The target is glycine cleavage system protein H from an unclassified Chloroflexota bacterium.

Target sequence: MFKVKQGCWYSQAGMWVQLEDGLARAGVTDFAQQTSGDVAFVALPRPGSTIRQGASLGEIETVKVTFDVTSPVSGGVREVNPALEDSPELVNQDPYGAGWLVLVELSDWETDRANLLTAEQYLDVMRAQAEEEAKNR

Starting binder sequence: SEEEKEAREEYAEEVFEKLALEEAKKLRKELKKKNLSKEEIKEIREKFLNLLKKIYEELKELIEENEEITEEEIYNKLKKQFEHVFDLILKSIQ

Computed backbone of the complex, before any changes:
């Protein structure tokens, strides 16, 4: 069972976005963390970096795979989650809460939003991907 | 039997994941003590995880070849080999 948080926007790459007074908090979705496995290490950008929607935000290394994290928004990285260096398992345990990755000062939210999905749309994408995997494997 | 082989492989996967996370936690603590670049840390982490995965693949082959291997033997082999990998990695970053 995959959880989707209402009130967030989503990328097809498995990131969520929650608006916070001109800032955007982002992390990986419950679907993404469940399919990737238990997180061993997280590499995030430096605060003060500029990122663009769709560009690499960092990497998450699980015991199974390493996957690139792509940014769901464009802007300046204001903060990265300081807890993840010591407690990367928060990504698995609370992906929409304590497991957040970055806080971004948005530069072009209107453009970013046009490329993002609602919770309902993301749910449909997840279900289609899960059904396709079941048919093929 | 096929069912017994499947059960041993499932057990081995669960133990692999648990022990790998425990060793990764230990590595995170040791790397914080070192004055290493971001690139050096990434290389060490990748080498560490790849070595653990190689041990696991070799264990799956052993389970396939040894119908009598027990869960205790699987656990002990993974634990011993993981500790060896950890020691090798630490020596490499002196």
């Amino acid at each position: 069972m995959f959880k989707v948080k209402q009130g967030c926007w989503y990328s097809q790459a498995g990131m969520w976005v929650q608006l916070e007074d001109g800032l955007a908090r982002a992390g990986v979705t419950d679907f993404a963390q469940q399919t990737s496995g238990d997180v061993a290490f997280v590499a995030l950008p430096r605060p003060g970096s500029t990122i663009r929607q769709g560009a690499s935000l960092g990497e998450i290394e699980t015991v199974k795979v390493t996957f690139d994290v792509t940014s769901p928004v464009s802007g300046g990285v204001r903060e990265v989650n300081p807890a993840l260096e010591d407690s990367p398992e928060l990504v698995n345990q609370d992906p929409y809460g304590a497991g957040w990755l970055v806080l971004v000062e948005l530069s072009d939210w209107e453009t970013d939003r046009a490329n993002l999905l609602t919770a309902e749309q993301y749910l449909d994408v997840m279900r289609a991907q899960a059904e396709e995997e079941a048919k093929n494997r | 039997s096929e069912e017994e082989k499947e059960a041993r492989e499932e057990y081995a996967e669960e133990v692999f994941e648990k022990l790998a996370l425990e060793e990764a936690k230990k590595l995170r603590k040791e790397l914080k003590k070192k004055n290493l670049s971001k690139e050096e840390i990434k290389e060490i982490r990748e080498k560490f995880l790849n070595l653990l995965k190689k041990i696991y693949e070799e264990l799956k082959e052993l389970i396939e070849e040894n119908e009598e291997i027990t869960e205790e033997e699987i656990y002990n082999k993974l634990k011993k080999q993981f500790e060896h990998v950890f020691d090798l990695i630490l020596k490499s970053i002196q």

All structures and binding effects described here are computed predictions, not measurements.

Q: The binder's Leu49, in helix 2, rests against the target's Phe41. What is L49N predicted to do to the interaction?

A: It loosens it, so the starting design remains the incumbent, the best design so far. Asn49 hydrogen-bonds to the target's Glu61 but leaves Phe41, which the binder's Phe48 now touches. A small polar amide is probably a poor substitute for a nonpolar side chain here.

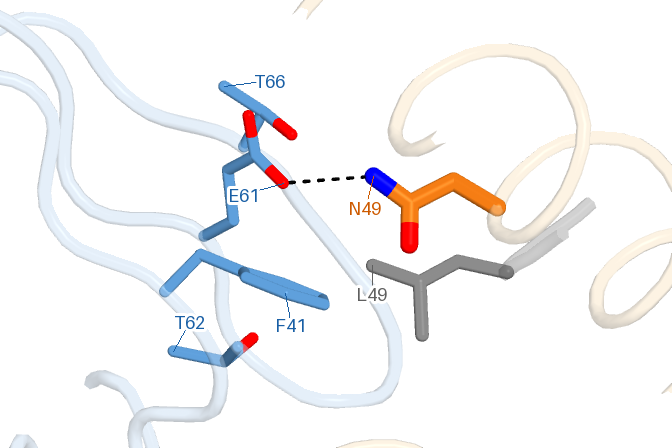
L49N beside the target's Phe41 and Glu61, with the old side chain gray, the new one orange and target residues blue. The close-ups each come from a single predicted structure, whose polar contacts are dashed; only those that persist from model to model count as bonds in the text.

Q: The binder's Lys42, in helix 2, forms a salt bridge with the target's Glu59. Would ordering K42H give me a better binder?

A: No, a predicted equivalent, and the incumbent stays. His42 only grazes the target's Ala43, Glu59 and Glu61, which suggests the salt bridge contributes little.

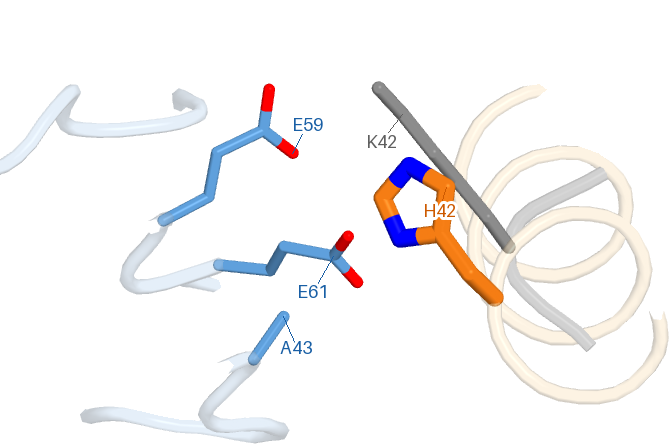
K42H near the target's Ala43, Glu59 and Glu61.

Q: In binder helix 1, Glu17 pairs with the target's Lys64 and Lys32 with Asp86. In helix 2, Leu49 touches Phe41 and Lys53 bonds to the Lys64 backbone. Any binding benefit from E17A/K32P/L49I/K53D?

A: None. It is a large predicted liability, with no reliable modelled complex. Proline may disrupt helix 1, and aspartate cannot donate lysine's hydrogen bond, but the effects cannot be separated.

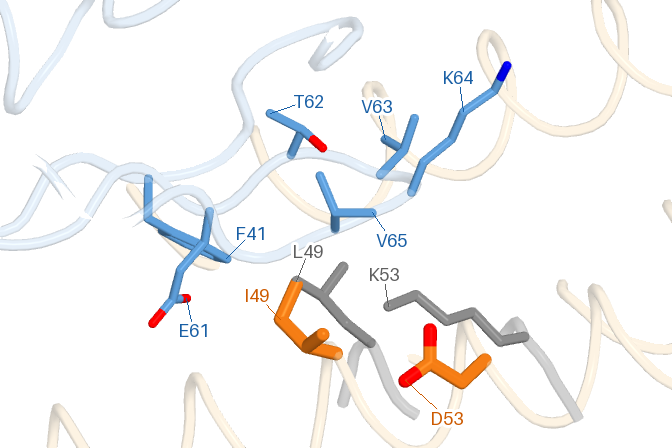
L49I and K53D with the target's Phe41 and residues Glu61 to Val65.

Q: The binder's Lys53 lies against the target's Lys64 and hydrogen-bonds to its backbone. Does the K53R variant retain less predicted affinity than the incumbent?

A: No, it holds far more and becomes the incumbent. Arg53 bonds to the backbone of the target's Thr62, Val63 and Lys64 and lies along Lys64 and Val65. The binder's Glu13 and Phe16 also reach this loop. The likely reason is that arginine's broad guanidinium group can engage several backbone carbonyls at once, which lysine's compact amino group does less well.

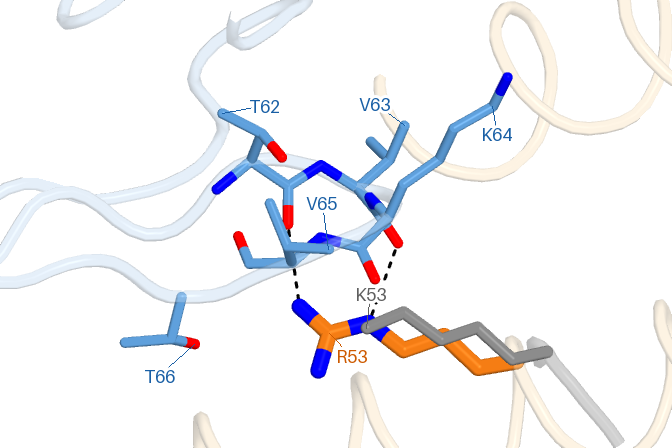
K53R against the target's Thr62, Val63, Lys64 and Val65.

Q: In binder helix 2, Lys42 pairs with the target's Glu59, Arg45 touches Phe41, and Glu46 sits near the like-charged Glu59 and Glu61. Leu90, in helix 3, makes no steady target contact. Is K42E/R45K/E46H/L90I an improvement?

A: Yes, a predicted improvement, and it is carried forward. Glu42 touches the target's Ala43, Lys45 stays on Phe41, and His46 hydrogen-bonds to Glu61 and touches Thr66. Ile90 remains outside the interface. Trading repulsion for a hydrogen bond at position 46 is a plausible cause, though no variant isolates it.

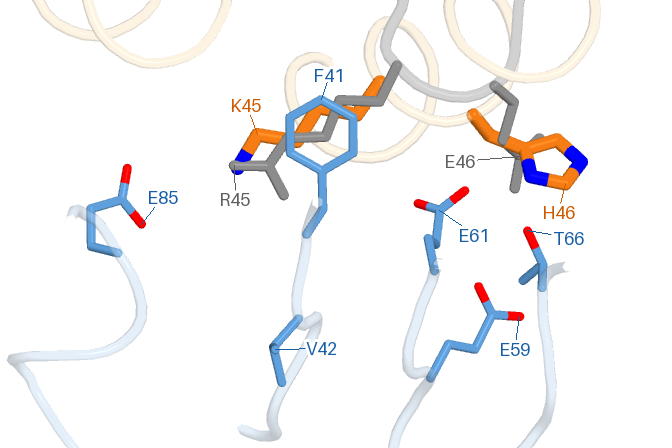
R45K and E46H near the target's Phe41, Glu59, Glu61 and Thr66.

Q: The binder's Glu17 and Lys32 pair with the target's Lys64 and Asp86, while its Ala24 and Leu49 both touch Phe41. Could E17H/A24V/K32S/L49S boost binding?

A: No, predicted binding falls sharply, and the binder finds no dependable placement. Removing both salt-bridging side chains while reshaping the surface that meets Phe41 may be too much at once.

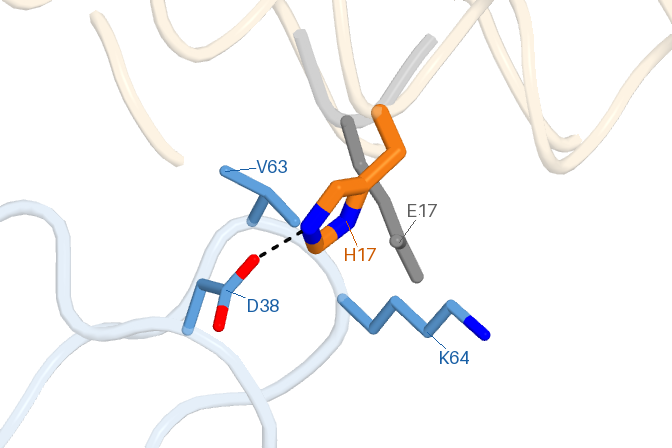
E17H near the target's Asp38, Val63 and Lys64.

Q: The binder's Glu42 touches the target's Ala43, Lys45 touches Phe41, His46 bonds to Glu61, and Arg53 bonds along Thr62 to Thr66. What does E42K/K45R/H46E/R53K do to the interaction?

A: It loosens it greatly in the prediction. These substitutions restore the starting interface residues. Lys42 regains the target's Glu59 and Arg45 stays on Phe41, but Glu46 again faces acidic neighbours and Lys53 holds only Lys64. That fits the earlier gains being undone.

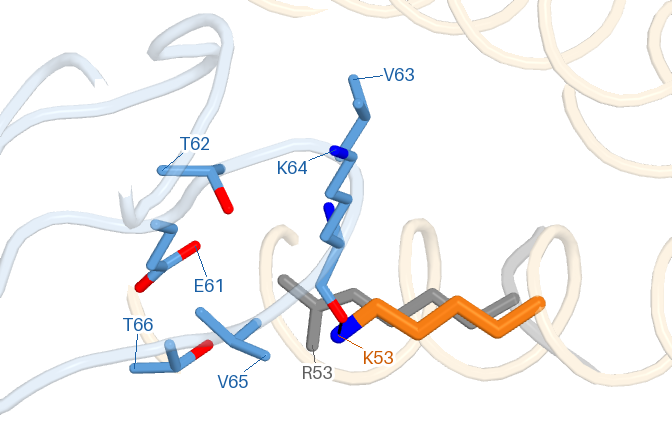
R53K with the target's residues Glu61 to Thr66.

Q: The binder's Glu13, in helix 1, pairs with the target's Lys64, and its Leu21 nestles among Asp38, Ala40 and Val63. Its Lys45 touches Phe41 and its Arg53 grips the Thr62 to Thr66 stretch. Would ordering E13Y/L21V/K45F/R53I give me a better binder?

A: No, a much worse one by prediction, with no trustworthy complex. Isoleucine cannot supply arginine's side-chain hydrogen bonds, and valine has less reach than leucine. Either could contribute.

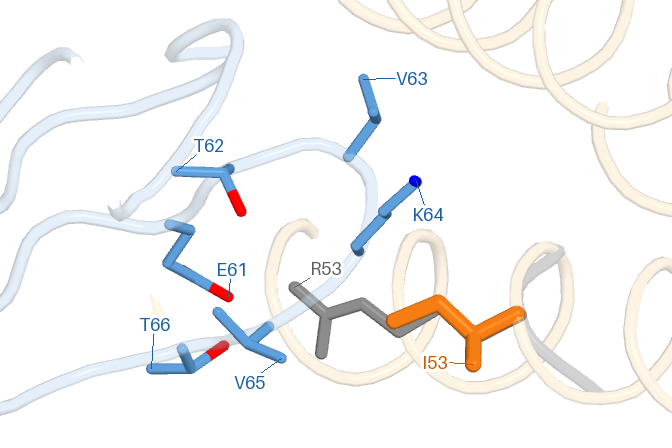
R53I overlaid on the incumbent's pose, beside the target's Glu61 to Thr66.

Q: The binder's Leu21 touches the target's Ala40 and Val63, Lys32 pairs with Asp86, and Phe48 and Leu49 lie against Phe41. Any binding benefit from L21Y/K32E/F48Y/L49R?

A: None. The predicted cost is large, and the binding arrangement is uncertain. Glu32 would face an acidic target residue, while Tyr21 and Arg49 would bring bulk and polarity into a nonpolar contact. No single cause can be picked out.

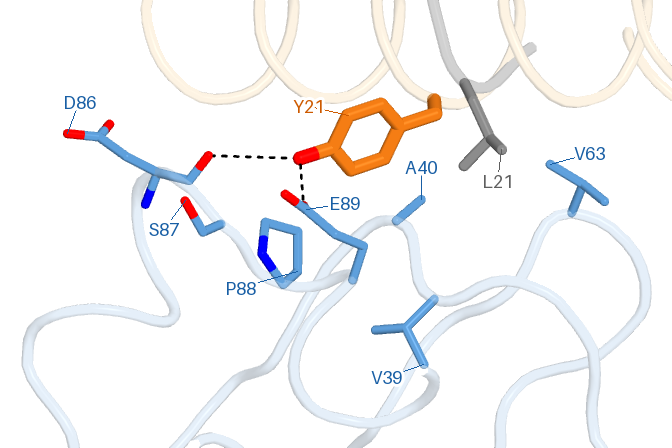
L21Y near the target's Ala40, Val63 and residues Asp86 to Glu89.

Q: The binder's Leu49 touches the target's Ala40, Phe41 and Glu61. Does the L49M variant retain less predicted affinity than the incumbent?

A: No, it retains about the same, and leucine stays. Met49 keeps those contacts and reaches the target's Val63, while the binder's Arg53 trades its bond to Thr66 for a salt bridge with Glu61. The site seems to accept another nonpolar side chain of similar size.

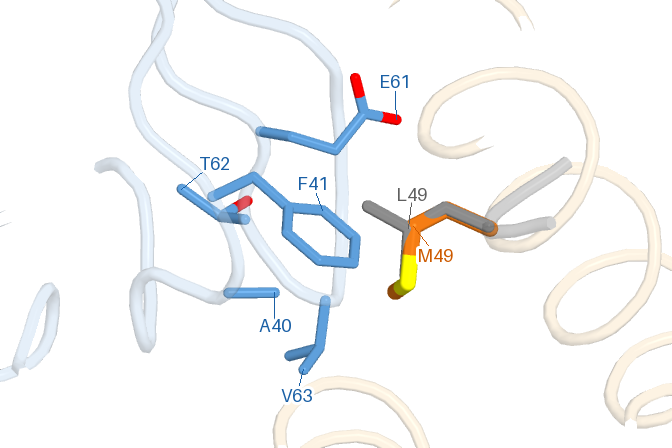
L49M with the target's Ala40, Phe41, Glu61 and Val63.

Q: The binder's Ala24 and Leu49 touch the target's Phe41, Lys32 pairs with Asp86, and Glu42 rests on Ala43. Is A24V/K32R/E42I/L49I an improvement?

A: No, it is a large predicted step backward. Arg32 keeps the salt bridge, and Ile49 touches the target's Phe41, Glu61 and Val63. However, Ile42 has no steady partner, Val24 only skims Ala40, and the binder's Arg28 and Phe48 also lose Phe41. Valine may crowd a space suited to alanine, though it is never tested alone.

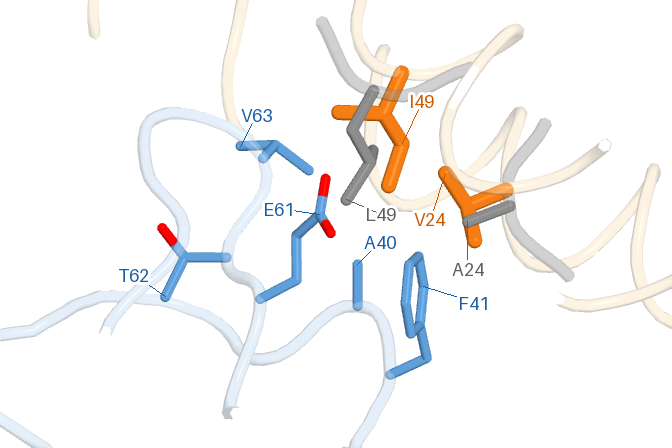
L49I and A24V around the target's Ala40, Phe41, Glu61 and Val63.

Q: The binder's Ala24, Arg28 and Leu49 all touch the target's Phe41. Arg28 also bonds to the backbone of Ala40, Glu85 and Asp86, and Arg53 to that of Thr62 to Val65. Could A24W/R28V/L49H/R53E boost binding?

A: No, it is predicted to reduce binding severely, leaving no credible docked structure. Both arginines' hydrogen bonds are forfeited, Glu53 would put negative charge near backbone carbonyls, and tryptophan may not fit at position 24.

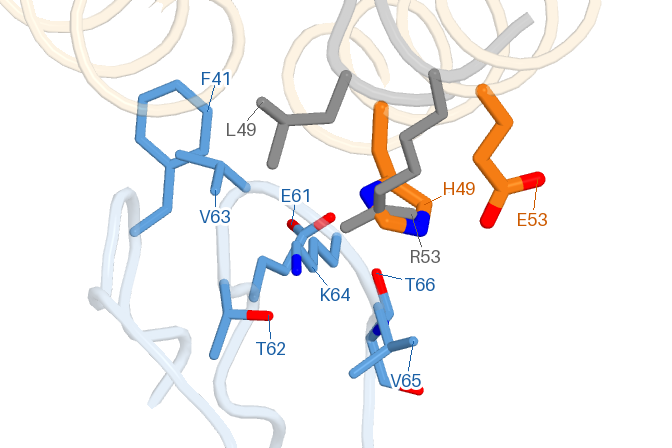
R53E and L49H overlaid on the incumbent's pose, near the target's Phe41 and Glu61 to Thr66.

Q: The binder's Glu13 pairs with the target's Lys64, Ala20 sits against Val63, and Lys45 and Phe48 touch Phe41. What does E13Y/A20K/K45R/F48Y do to the interaction?

A: It loosens it greatly in the prediction, and no reliable complex emerges even with Arg53 present. A long, charged Lys20 facing the target's Val63 is one suspect. Arg45 is a less likely one, since earlier incumbents carried it.

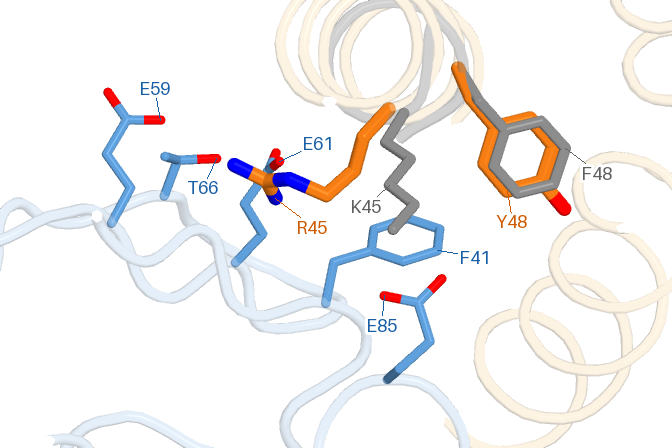
K45R and F48Y overlaid on the incumbent's pose, near the target's Phe41 and Glu61.

Q: The binder's Phe16 touches the target's Val63, Arg28 bonds to the backbone of Ala40, Glu85 and Asp86, and Leu49 touches Ala40, Phe41 and Glu61. Ile74, in helix 3, has no steady target contact. Would ordering F16H/R28Q/L49I/I74F give me a better binder?

A: Yes, a predicted better binder, which becomes the incumbent. His16 stays on the target's Val63, Gln28 touches Glu85 and bonds to Asp86, Ile49 touches Glu61, and Phe74 stays outside the interface. The binder's Lys25 now engages the Asp86 backbone and Glu89, and its Arg53 pairs with Glu61. These new polar contacts may outweigh those lost, but no one substitution can take the credit.

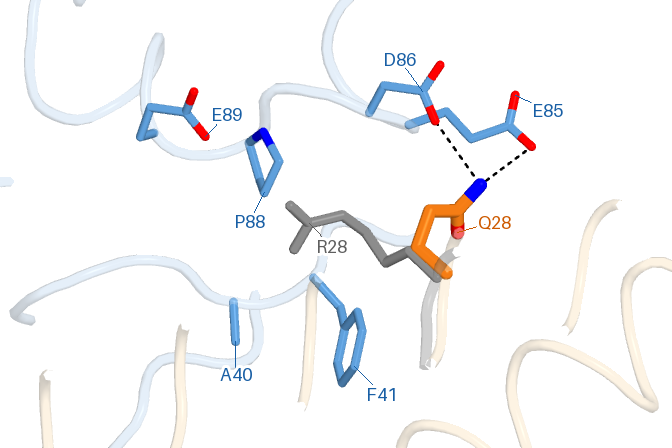
R28Q near the target's Ala40, Phe41, Glu85, Asp86 and Glu89.

Q: The binder's Glu17 touches the target's Val63, Gln28 bonds to Asp86, Phe48 lies on Phe41, and Arg53 spans Glu61 to Thr66. Any binding benefit from E17M/Q28D/F48G/R53Q?

A: None. It is a major predicted liability, without a well-defined complex. Asp28 could repel the target's Asp86, Gly48 removes a ring and may weaken helix 2, and Gln53 lacks arginine's reach and charge.

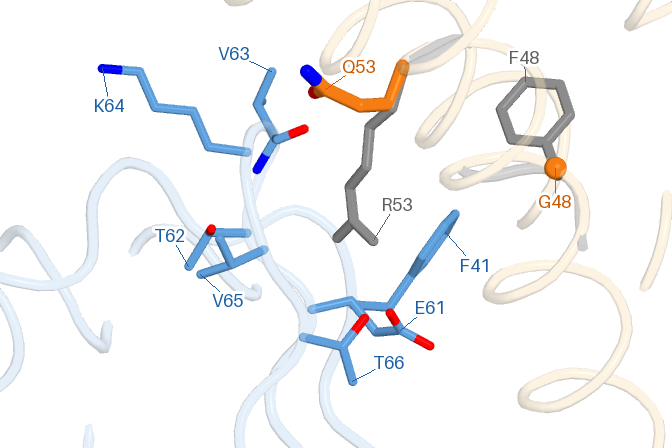
R53Q and F48G overlaid on the incumbent's pose, near the target's Phe41 and Glu61 to Thr66.

Q: The binder's Leu21 touches the target's Ala40 and Val63, Lys25 pairs with Glu89, Lys38 in helix 2 bonds to the Leu44 backbone, and Arg53 spans Glu61 to Thr66. Does L21Q/K25M/K38R/R53M retain less predicted affinity than the incumbent?

A: Yes, far less, and its placement is unresolved. The methionines cannot replace the salt bridges, and Gln21 makes a nonpolar contact polar, so the loss may have several sources.

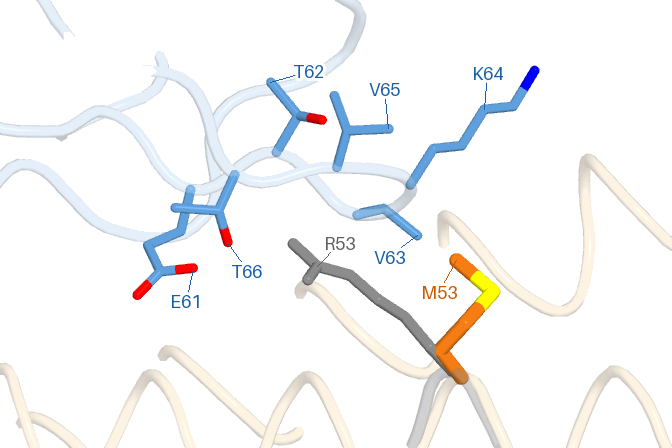
R53M overlaid on the incumbent's pose, beside the target's Glu61 to Thr66.

Q: The binder's Glu13 grazes the target's Lys64, Ala20 touches Val63, and Lys32 and Glu39 pair with Asp86 and Arg46, respectively. Is E13A/A20I/K32L/E39R an improvement?

A: No, it is a large predicted step backward. Ile20 still touches the target's Val63, but Ala13 and Arg39 have no steady partners, and Leu32 only brushes Glu85 and Asp86. The binder also loses Gln28's hydrogen bond and the His16 and Phe48 contacts. The missing salt bridges probably contribute, and the bulkier Ile20 may shift the fit.

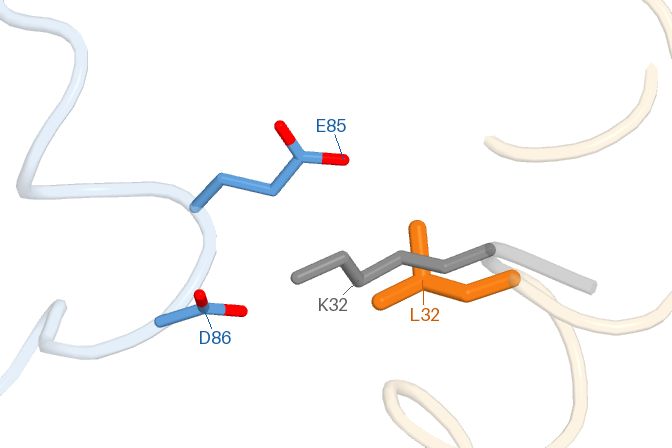
K32L beside the target's Glu85 and Asp86.

Q: The binder's Lys32 pairs with the target's Asp86, Lys45 and Phe48 touch Phe41, and Arg53 spans Glu61 to Thr66. Could K32R/K45S/F48H/R53K boost binding?

A: No, predicted binding drops steeply. Arg32 pairs with the target's Glu85 as well as Asp86, and Ser45 still touches Phe41, but His48 loses contact and Lys53 keeps only its bond to the Lys64 backbone. Given the earlier result for K53R alone, losing that arginine is probably a major cause.

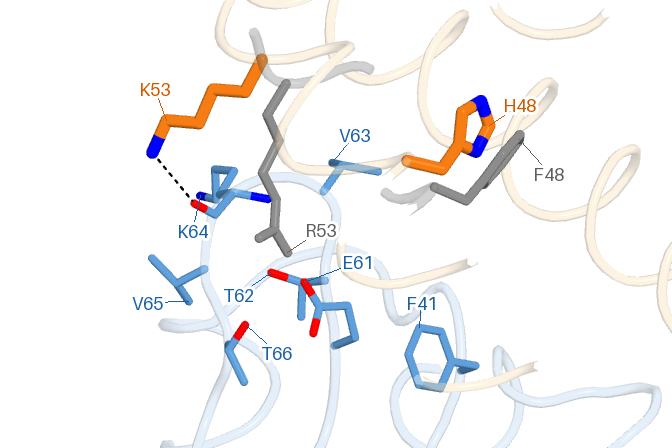
R53K and F48H near the target's Phe41 and Glu61 to Thr66.

Q: Which design is best overall?

A: The incumbent carrying F16H/R28Q/K42E/R45K/E46H/L49I/K53R/I74F/L90I. It is predicted to bind far better than the start, and its interface is modelled with confidence.

Final binder sequence: SEEEKEAREEYAEEVHEKLALEEAKKLQKELKKKNLSKEEIEEIKHKFINLLRKIYEELKELIEENEEITEEEFYNKLKKQFEHVFDLIIKSIQ

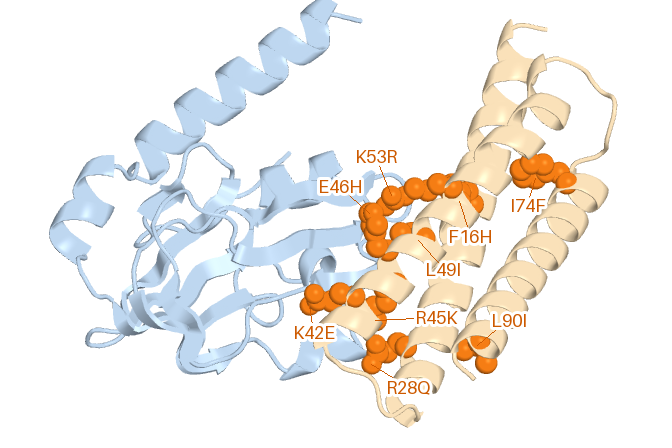
The final complex, with the target pale blue, the binder pale orange and side chains that differ from the start as orange spheres.

Q: What does this target want from a binder?

A: The predictions most clearly favor arginine at binder position 53, bonding along the backbone of the target's Thr62 to Val65 and pairing with Glu61. Even lysine falls well short there.

They also favor close packing on the target's Ala40, Phe41 and Val63. The best design supplies small alanines at 20 and 24, leucine at 21, the Lys45 chain and the Phe48 ring. Nearby position 49 suits a medium nonpolar residue such as leucine, methionine or isoleucine.

Around that core, the favored side chains complement the target's charges: His46 at Glu61, Lys25, Gln28 and Lys32 at the acidic Glu85, Asp86 and Glu89 patch, and Glu39 at Arg46. The evidence for these comes from combined substitutions and is less certain.

The predictions argue against replacing Arg53 or putting asparagine at 49. More tentatively, they disfavor enlarging the binder's Ala20 or Ala24, replacing its Leu21 or Phe48, and pointing acidic side chains at the target's acidic patches.